# A nanobody against a Streptomyces short subunit dehydrogenase

The target is a short subunit dehydrogenase from an unclassified Streptomyces.

Target sequence: MTATTTDRRVIVVTGVSSGFGSLAAGALAAAGHTVYAGMRATADRNAPRVAELAALAAADGVDVRGIEMDVQDQVSVDAAIDRIVAERGRLDAVVHNAGHMTLGPAEAFTPEQLAALYDVNVLSTQRVNRAALPHLRRRCRSGAPLGLPGPSRRETNRS

Starting nanobody, with each chain numbered sequentially: QVQLVESGGGLVQAGGSLRLSCAASGIIDDILRMGWYRQAPGKERELVAGIYLVNGRAYYADSVKGRFTISRDNAKNTVYLQMNSLKPEDTAVYYCAALRGLSPSPAYWGQGTQVTVSS

Predicted structure:
Amino acid sequence: MTATTTDRRVIVVTGVSSGFGSLAAGALAAAGHTVYAGMRATADRNAPRVAELAALAAADGVDVRGIEMDVQDQVSVDAAIDRIVAERGRLDAVVHNAGHMTLGPAEAFTPEQLAALYDVNVLSTQRVNRAALPHLRRRCRSGAPLGLPGPSRRETNRS
Amino acid sequence: QVQLVESGGGLVQAGGSLRLSCAASGIIDDILRMGWYRQAPGKERELVAGIYLVNGRAYYADSVKGRFTISRDNAKNTVYLQMNSLKPEDTAVYYCAALRGLSPSPAYWGQGTQVTVSS
Repeated sequence: MTATTTDRRVIVVTGVSSGFGSLAAGALAAAGHTVYAGMRATADRNAPRVAELAALAAADGVDVRGIEMDVQDQVSVDAAIDRIVAERGRLDAVVHNAGHMTLGPAEAFTPEQLAALYDVNVLSTQRVNRAALPHLRRRCRSGAPLGLPGPSRRETNRS
Repeated sequence: QVQLVESGGGLVQAGGSLRLSCAASGIIDDILRMGWYRQAPGKERELVAGIYLVNGRAYYADSVKGRFTISRDNAKNTVYLQMNSLKPEDTAVYYCAALRGLSPSPAYWGQGTQVTVSS
């Protein structure tokens, strides 16, 4: 007896131009959520991809769209999160998918290659979390808070 | 690599029914959707129906809505197309297809199965 509209969430998936991100975004959209597919260069080389997503969303009857988001660039991340909140009034979840796995022996990577892997695979989640958390906390605080003592920020945000 | 094997085509009278099956094998972990396309002589291949493997959400070409039903059995990695109230205009080679993620076009195709609807 759960109303379907109360289960719909606004979700951003980072790095959707890769295969796994596209699978994650698609599965969430199929479940009825509003999905923002984060990718780079949406006004340039990926503009056709944004248009293709819009056409696919209409044809399949799902709510998925592209959004400019370079997880290596805090300004880009901030702008994307701000746009989602401006368009939908909420952000319910972030799926961290942006990243790059390079197979090979560890000694085959230069320090610069290792730094780039760390940046896109590790630091990116911190950039997105720092931008998203105020809105996730606002969402939690707008519920019916209970005056519960919280040992963590997550429990505190639910009050 | 994904291999798609169709079955169930044949000759049927107008108003009749057929059920197509498509079994998928190989490395299918990046396949989000499967479906059927068809190609009549002298025409381009067109979407008939598709299904999201994760939850069974289906979508259809307007020309088949209400007559065709797509479904899945994930345990067998198999997708079915139940075709009811068949018309001579449904005569075509029917192709199973598999699509990676949110790609707009299929990555893999079956060999096709002929469906012929006689009046």

All structures and effects on binding described here are computed predictions, not measurements.

## The binder loops, the target helices and target D60

Introduced into the starting binder, our first baseline, L32Q/R33S is a large setback for predicted binding. Both residues sit in CDR1, where L32 rests against target L23 and G26, and R33 forms a salt bridge with target D60. The candidate cannot be placed reliably on the target. It makes a hydrophobic side chain polar and removes a positive charge, and either change could be responsible.

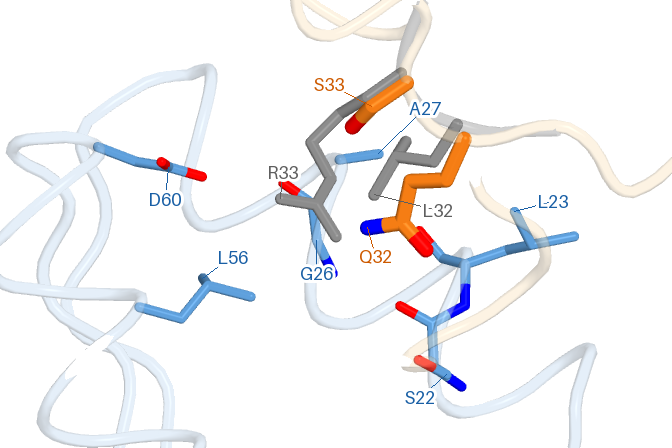
L32Q/R33S laid onto the baseline pose near target L23, G26 and D60, with old side chains gray, new ones orange and target residues blue. The close-ups each come from a single predicted structure, whose polar contacts are dashed; the discussion ignores those that don't recur across predictions.

As a variant of the baseline, L102I is predicted to be a much weaker binder. In CDR3, L102 nestles among target A25, G26, L53 and L56, while its backbone hydrogen bonds to target S22 and R49. With isoleucine, no dependable binding mode emerges. Isoleucine is just as large and similarly hydrophobic, but branches closer to the backbone, which suggests that this site selects for shape.

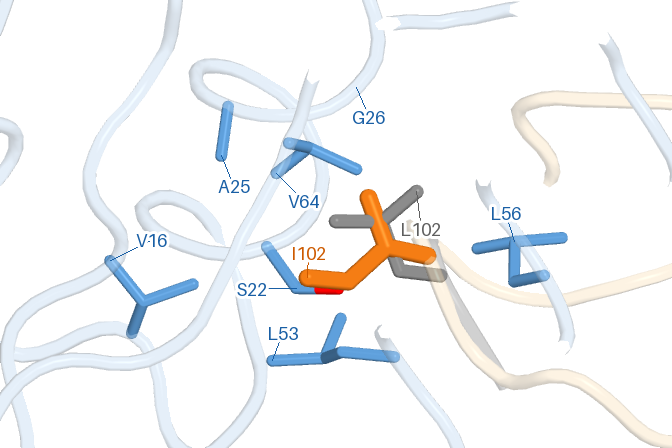
L102I among target A25, G26, L53 and L56.

The computed effect of Y59D on binding is strongly unfavorable. Y59, in CDR2, lies against target D60, and with aspartate there the binder's position becomes uncertain. A likely reason is repulsion between the new carboxylate and that of the target.

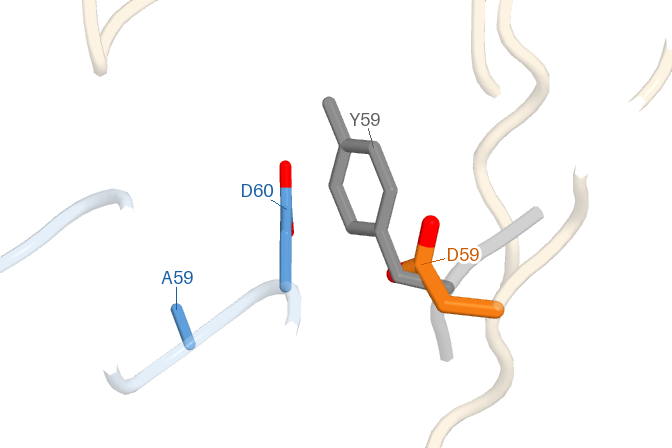
Y59D beside target A59 and D60.

Relative to the baseline, L32I/Y52F sharply lowers predicted affinity. Y52, in CDR2, touches target A30 and D60 and hydrogen bonds to the latter. Phenylalanine lacks the tyrosine hydroxyl, while isoleucine at binder position 32 reshapes the side chain facing target L23 and G26. The modelled complex is too uncertain to show new contacts, and the two effects cannot be separated.

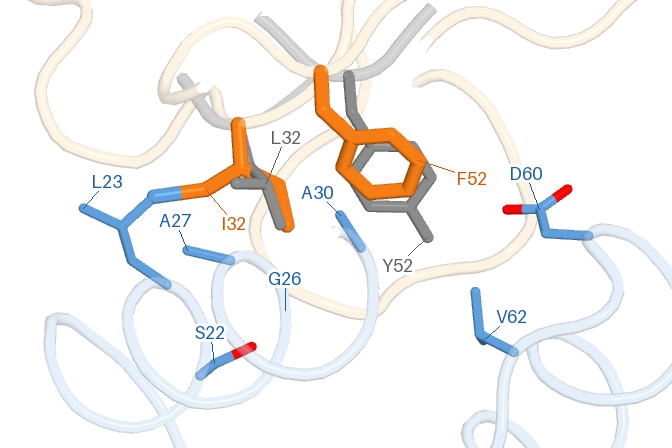
L32I/Y52F near target L23, G26, A30 and D60.

The Y59Q/P104F pair of substitutions enhances predicted affinity. Binder Q59 stays against target D60 and adds a hydrogen bond to it, as a neutral amide can. In CDR3, P104 touches only target E52, whereas F104 extends across target E52, A55 and L56 and makes a backbone hydrogen bond to E52. Binder R33 also gains contact with target L56.

Broader coverage of the helix by an aromatic ring is a plausible benefit, but neither substitution is tested alone. Both are carried into the new baseline.

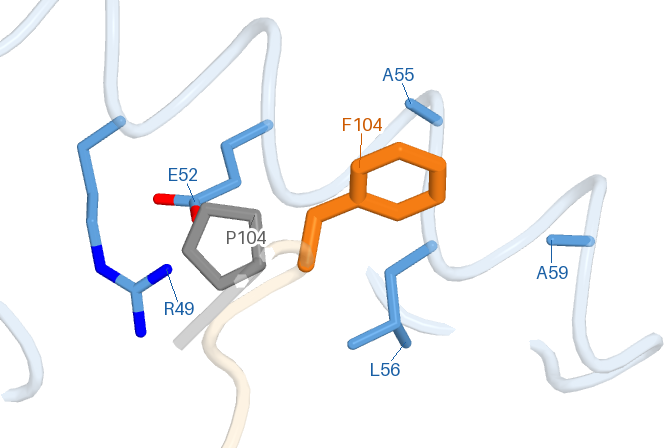
P104F beside target E52, A55 and L56.

## CDR2 and the target loop at G61 and V62

Introduced into this baseline, R57V is a major setback for modelled binding. R57, in CDR2, lies along target A30 and V62 and hydrogen bonds to the backbone of target G61. The candidate has no well-defined placement. Valine is short and its side chain cannot donate a hydrogen bond, so it probably fails to engage this loop.

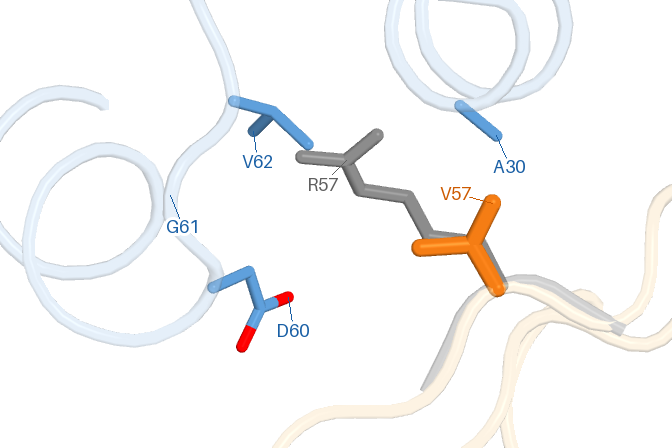
R57V laid onto the baseline pose near target A30, G61 and V62.

The G56D candidate is predicted to bind about as well as the baseline. Neither glycine nor aspartate at this CDR2 position makes a persistent contact with the target, which may be why the added charge matters little. The baseline keeps G56.

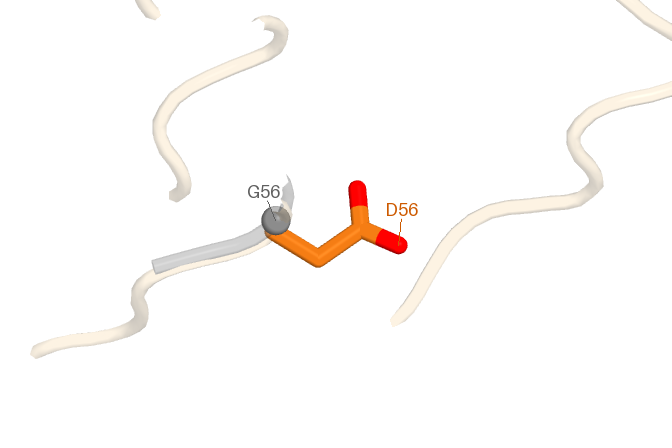
G56D, with no target residue close enough to be drawn.

For Y52W/S105N, the expected effect on binding is highly unfavorable. In the baseline, Y52 contacts target A30 and hydrogen bonds to target D60, while S105 in CDR3 only grazes target E52. The candidate yields no trustworthy complex. Tryptophan is bulkier than tyrosine and has no hydroxyl, making it a natural suspect, although S105N may contribute.

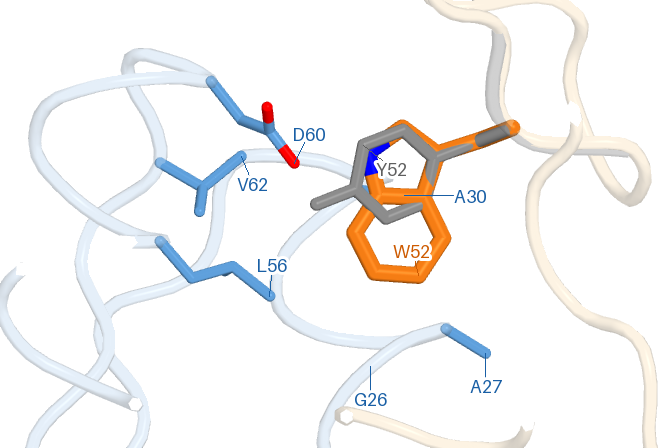
Y52W laid onto the baseline pose near target A30, D60 and V62.

## Around the target's acidic residues E52 and D60

Compared with the baseline, S103R raises predicted affinity. S103, in CDR3, makes only glancing contact with target R49, E52 and L56. Arginine reaches farther, lying against target R49 and E52 and forming a salt bridge with E52. It also brings its positive charge close to that of target R49, but the salt bridge and added contact appear to outweigh the repulsion. R103 joins the baseline.

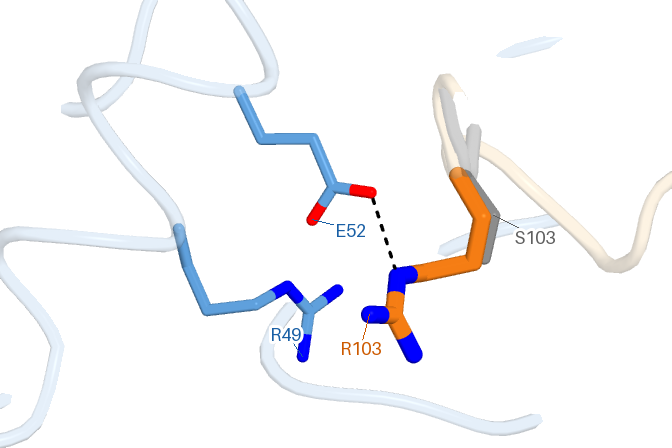
S103R beside target R49 and E52.

The I28L/Q59F substitutions enhance computed affinity. Binder position 28, in CDR1, has no lasting target contact with either side chain. Binder F59 remains against target D60 but gives up the hydrogen bond that glutamine makes. Elsewhere, binder Y52 gains contact with target V62, and binder L32 loses contact with target L23.

The hydrogen bond from position 59 thus seems dispensable, although the contacts do not clearly explain the gain or assign it to one substitution. Both are carried forward.

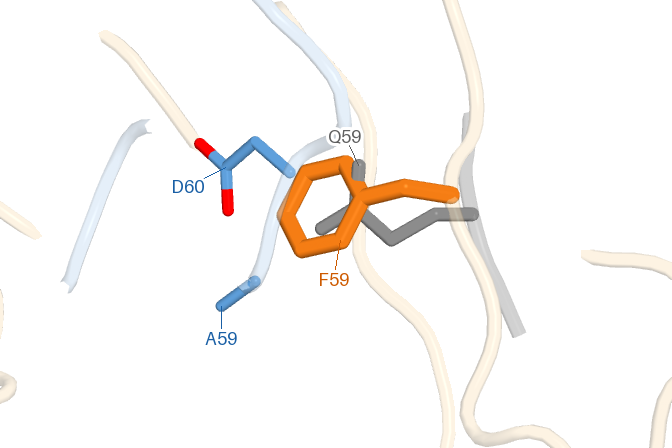
Q59F beside target A59 and D60.

Introduced into this binder, R57H is a roughly neutral change for predicted binding. In the current baseline, R57 hydrogen bonds to the backbone of target A30 and G61 and rests against target A30 and V62. Histidine keeps the V62 contact and bonds to the backbone of target D60 instead. The contrast with valine suggests that this position needs a polar group able to reach the target backbone, with some freedom in where it does so. The baseline retains R57.

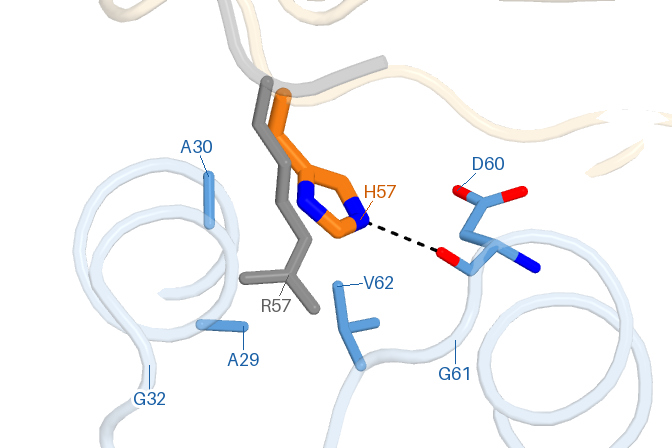
R57H near target A30, D60, G61 and V62.

## Contacts across the two target helices

As a variant of the baseline, L102Q is expected to bind far more weakly. Binder L102 now sits against target S22, A25, G26, L53 and L56, with a backbone hydrogen bond to S22. With glutamine, the binder finds no convincing position. Burying an amide among mostly nonpolar residues probably costs it its bonds to water without offering good replacements. Together with L102I, this points to a need for both hydrophobicity and the shape of leucine.

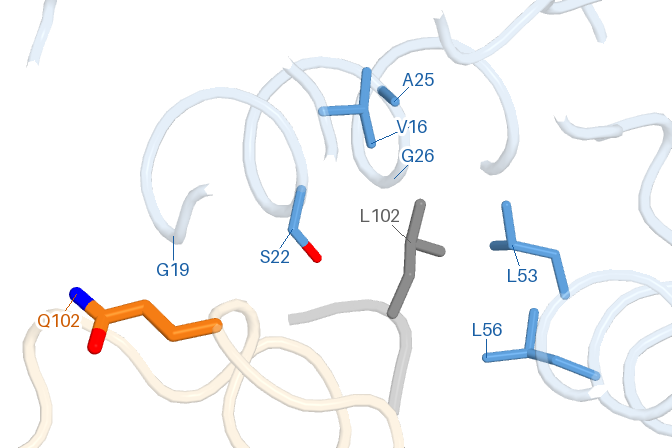
L102Q laid onto the baseline pose among target S22, A25, G26, L53 and L56.

The modelled effect of Y52F/F104Y on binding is unfavorable. Binder F52 still touches target A30, D60 and V62, but the hydrogen bond to D60 is gone. Binder Y104 makes the same contacts as F104. Meanwhile, binder R33 loses its close packing with target D60, and binder R57 loses contact with target V62 while gaining a hydrogen bond to the backbone of target A29.

The missing hydroxyl at position 52 is a plausible cause and would also fit L32I/Y52F. In each case, however, a second substitution prevents a firm conclusion.

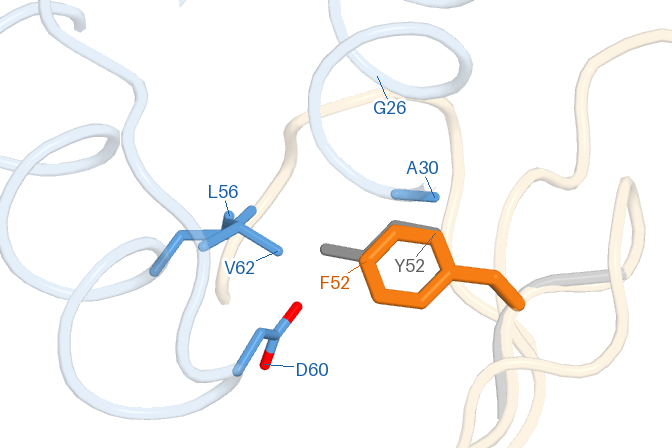
Y52F near target A30, D60 and V62.

Against the same baseline, L32N/R57L greatly lowers predicted affinity. Before the change, binder L32 touches target G26, and binder R57 bonds to the backbone of target A30 and G61. Afterward, the arrangement of the complex is unresolved. Leucine, like valine, offers no side-chain hydrogen bond at position 57, but the polar asparagine at position 32 could also be harmful.

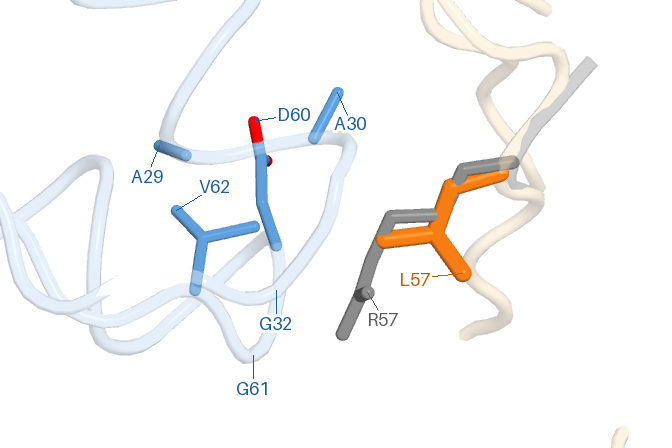
R57L laid onto the baseline pose near target A30, G61 and V62.

## The glycines of CDR2 and CDR3

The G56D substitution, now made in the updated baseline, is essentially neutral for predicted affinity. Binder position 56 again has no consistent target contact before or after. Binder L32 regains contact with target L23 without an evident benefit, and G56 stays.

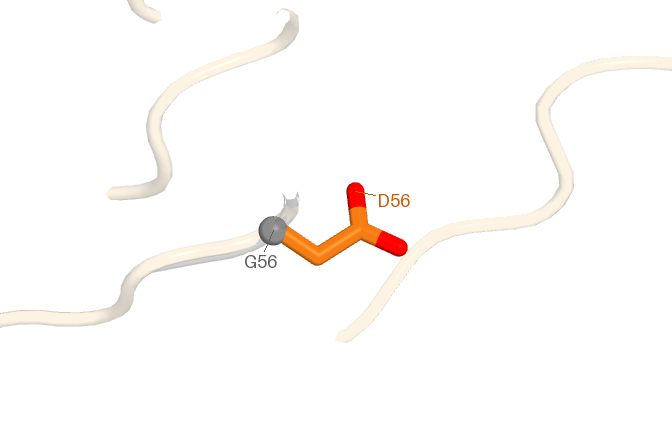
G56D in the updated baseline, with no target residue near enough to be drawn.

Introduced into the baseline, G101N is a setback for computed binding. G101, in CDR3, only brushes target S22 and L23, whereas asparagine presses against target G19 and S22. Binder L32 gains contact with target L23, but binder R33 loses its packing against target L56 and D60, and binder R57 trades a hydrogen bond to the backbone of target A30 for one to that of target D60. The added side chain may shift the binder enough that local gains come at a cost elsewhere.

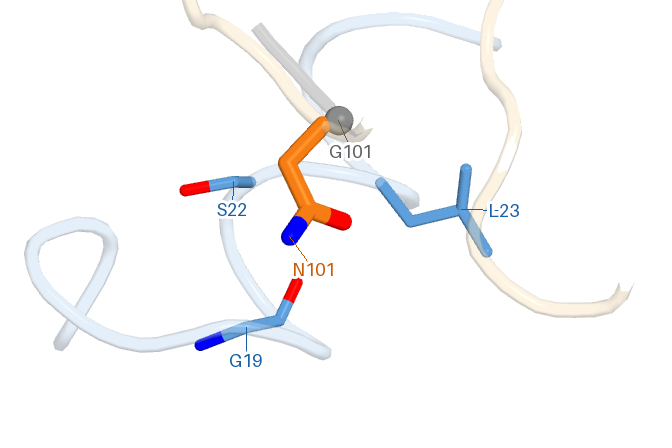
G101N beside target G19, S22 and L23.

The G101I candidate is predicted to be a far weaker binder than the baseline. Where glycine fits lightly beside target S22 and L23, isoleucine leaves the binding mode in doubt. Since both a polar and a nonpolar replacement do poorly, the position probably needs glycine's small size or its backbone flexibility, perhaps to seat the neighboring L102.

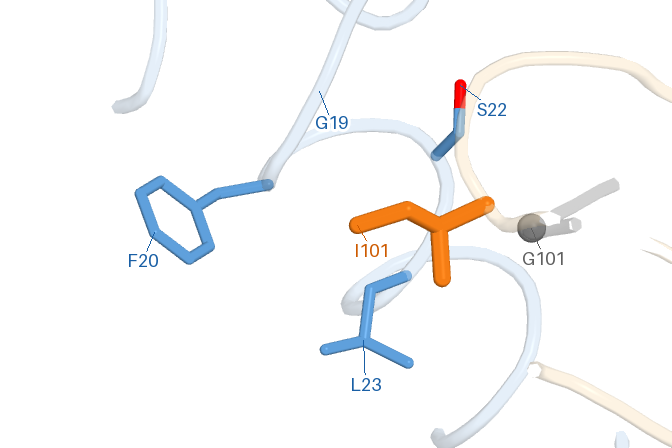
G101I beside target G19, F20, S22 and L23.

## The interface as a whole

The best design carries I28L/Y59F/S103R/P104F relative to the start. It is predicted to bind far better than the starting nanobody, and its interface is modelled with confidence.

Final sequence: QVQLVESGGGLVQAGGSLRLSCAASGILDDILRMGWYRQAPGKERELVAGIYLVNGRAFYADSVKGRFTISRDNAKNTVYLQMNSLKPEDTAVYYCAALRGLRFSPAYWGQGTQVTVSS

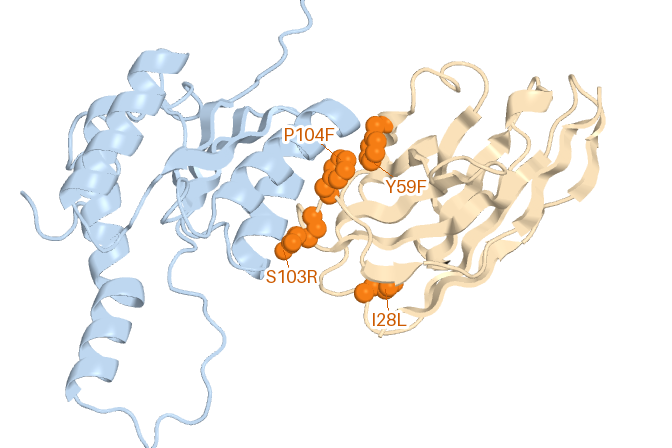
The final complex, with the target pale blue, the binder pale orange and the side chains that differ from the start as orange spheres.

In CDR3, the predictions favor leucine at binder position 102, fitted against target A25, G26, L53 and L56, with glycine before it at 101. They favor arginine at 103 to pair with target E52. Phenylalanine at 104 covers target E52, A55 and L56, though its benefit is seen only alongside another substitution.

Around target D60, the favored design has a salt bridge from binder R33, a hydrogen bond from binder Y52 and an uncharged side chain such as phenylalanine at binder position 59. Binder position 57 does well with arginine or histidine, which can bond to the target backbone. Binder L32, V54 and N55 complete the interface along target G26, A27 and A30. The evidence for L32, R33 and Y52 comes only from paired substitutions, and V54 and N55 are untested.

The predictions argue against aspartate at binder position 59, aliphatic side chains at 57, added bulk at 101, and a polar or differently branched side chain at 102. On this target, even an exchange as modest as leucine to isoleucine can carry a large predicted cost.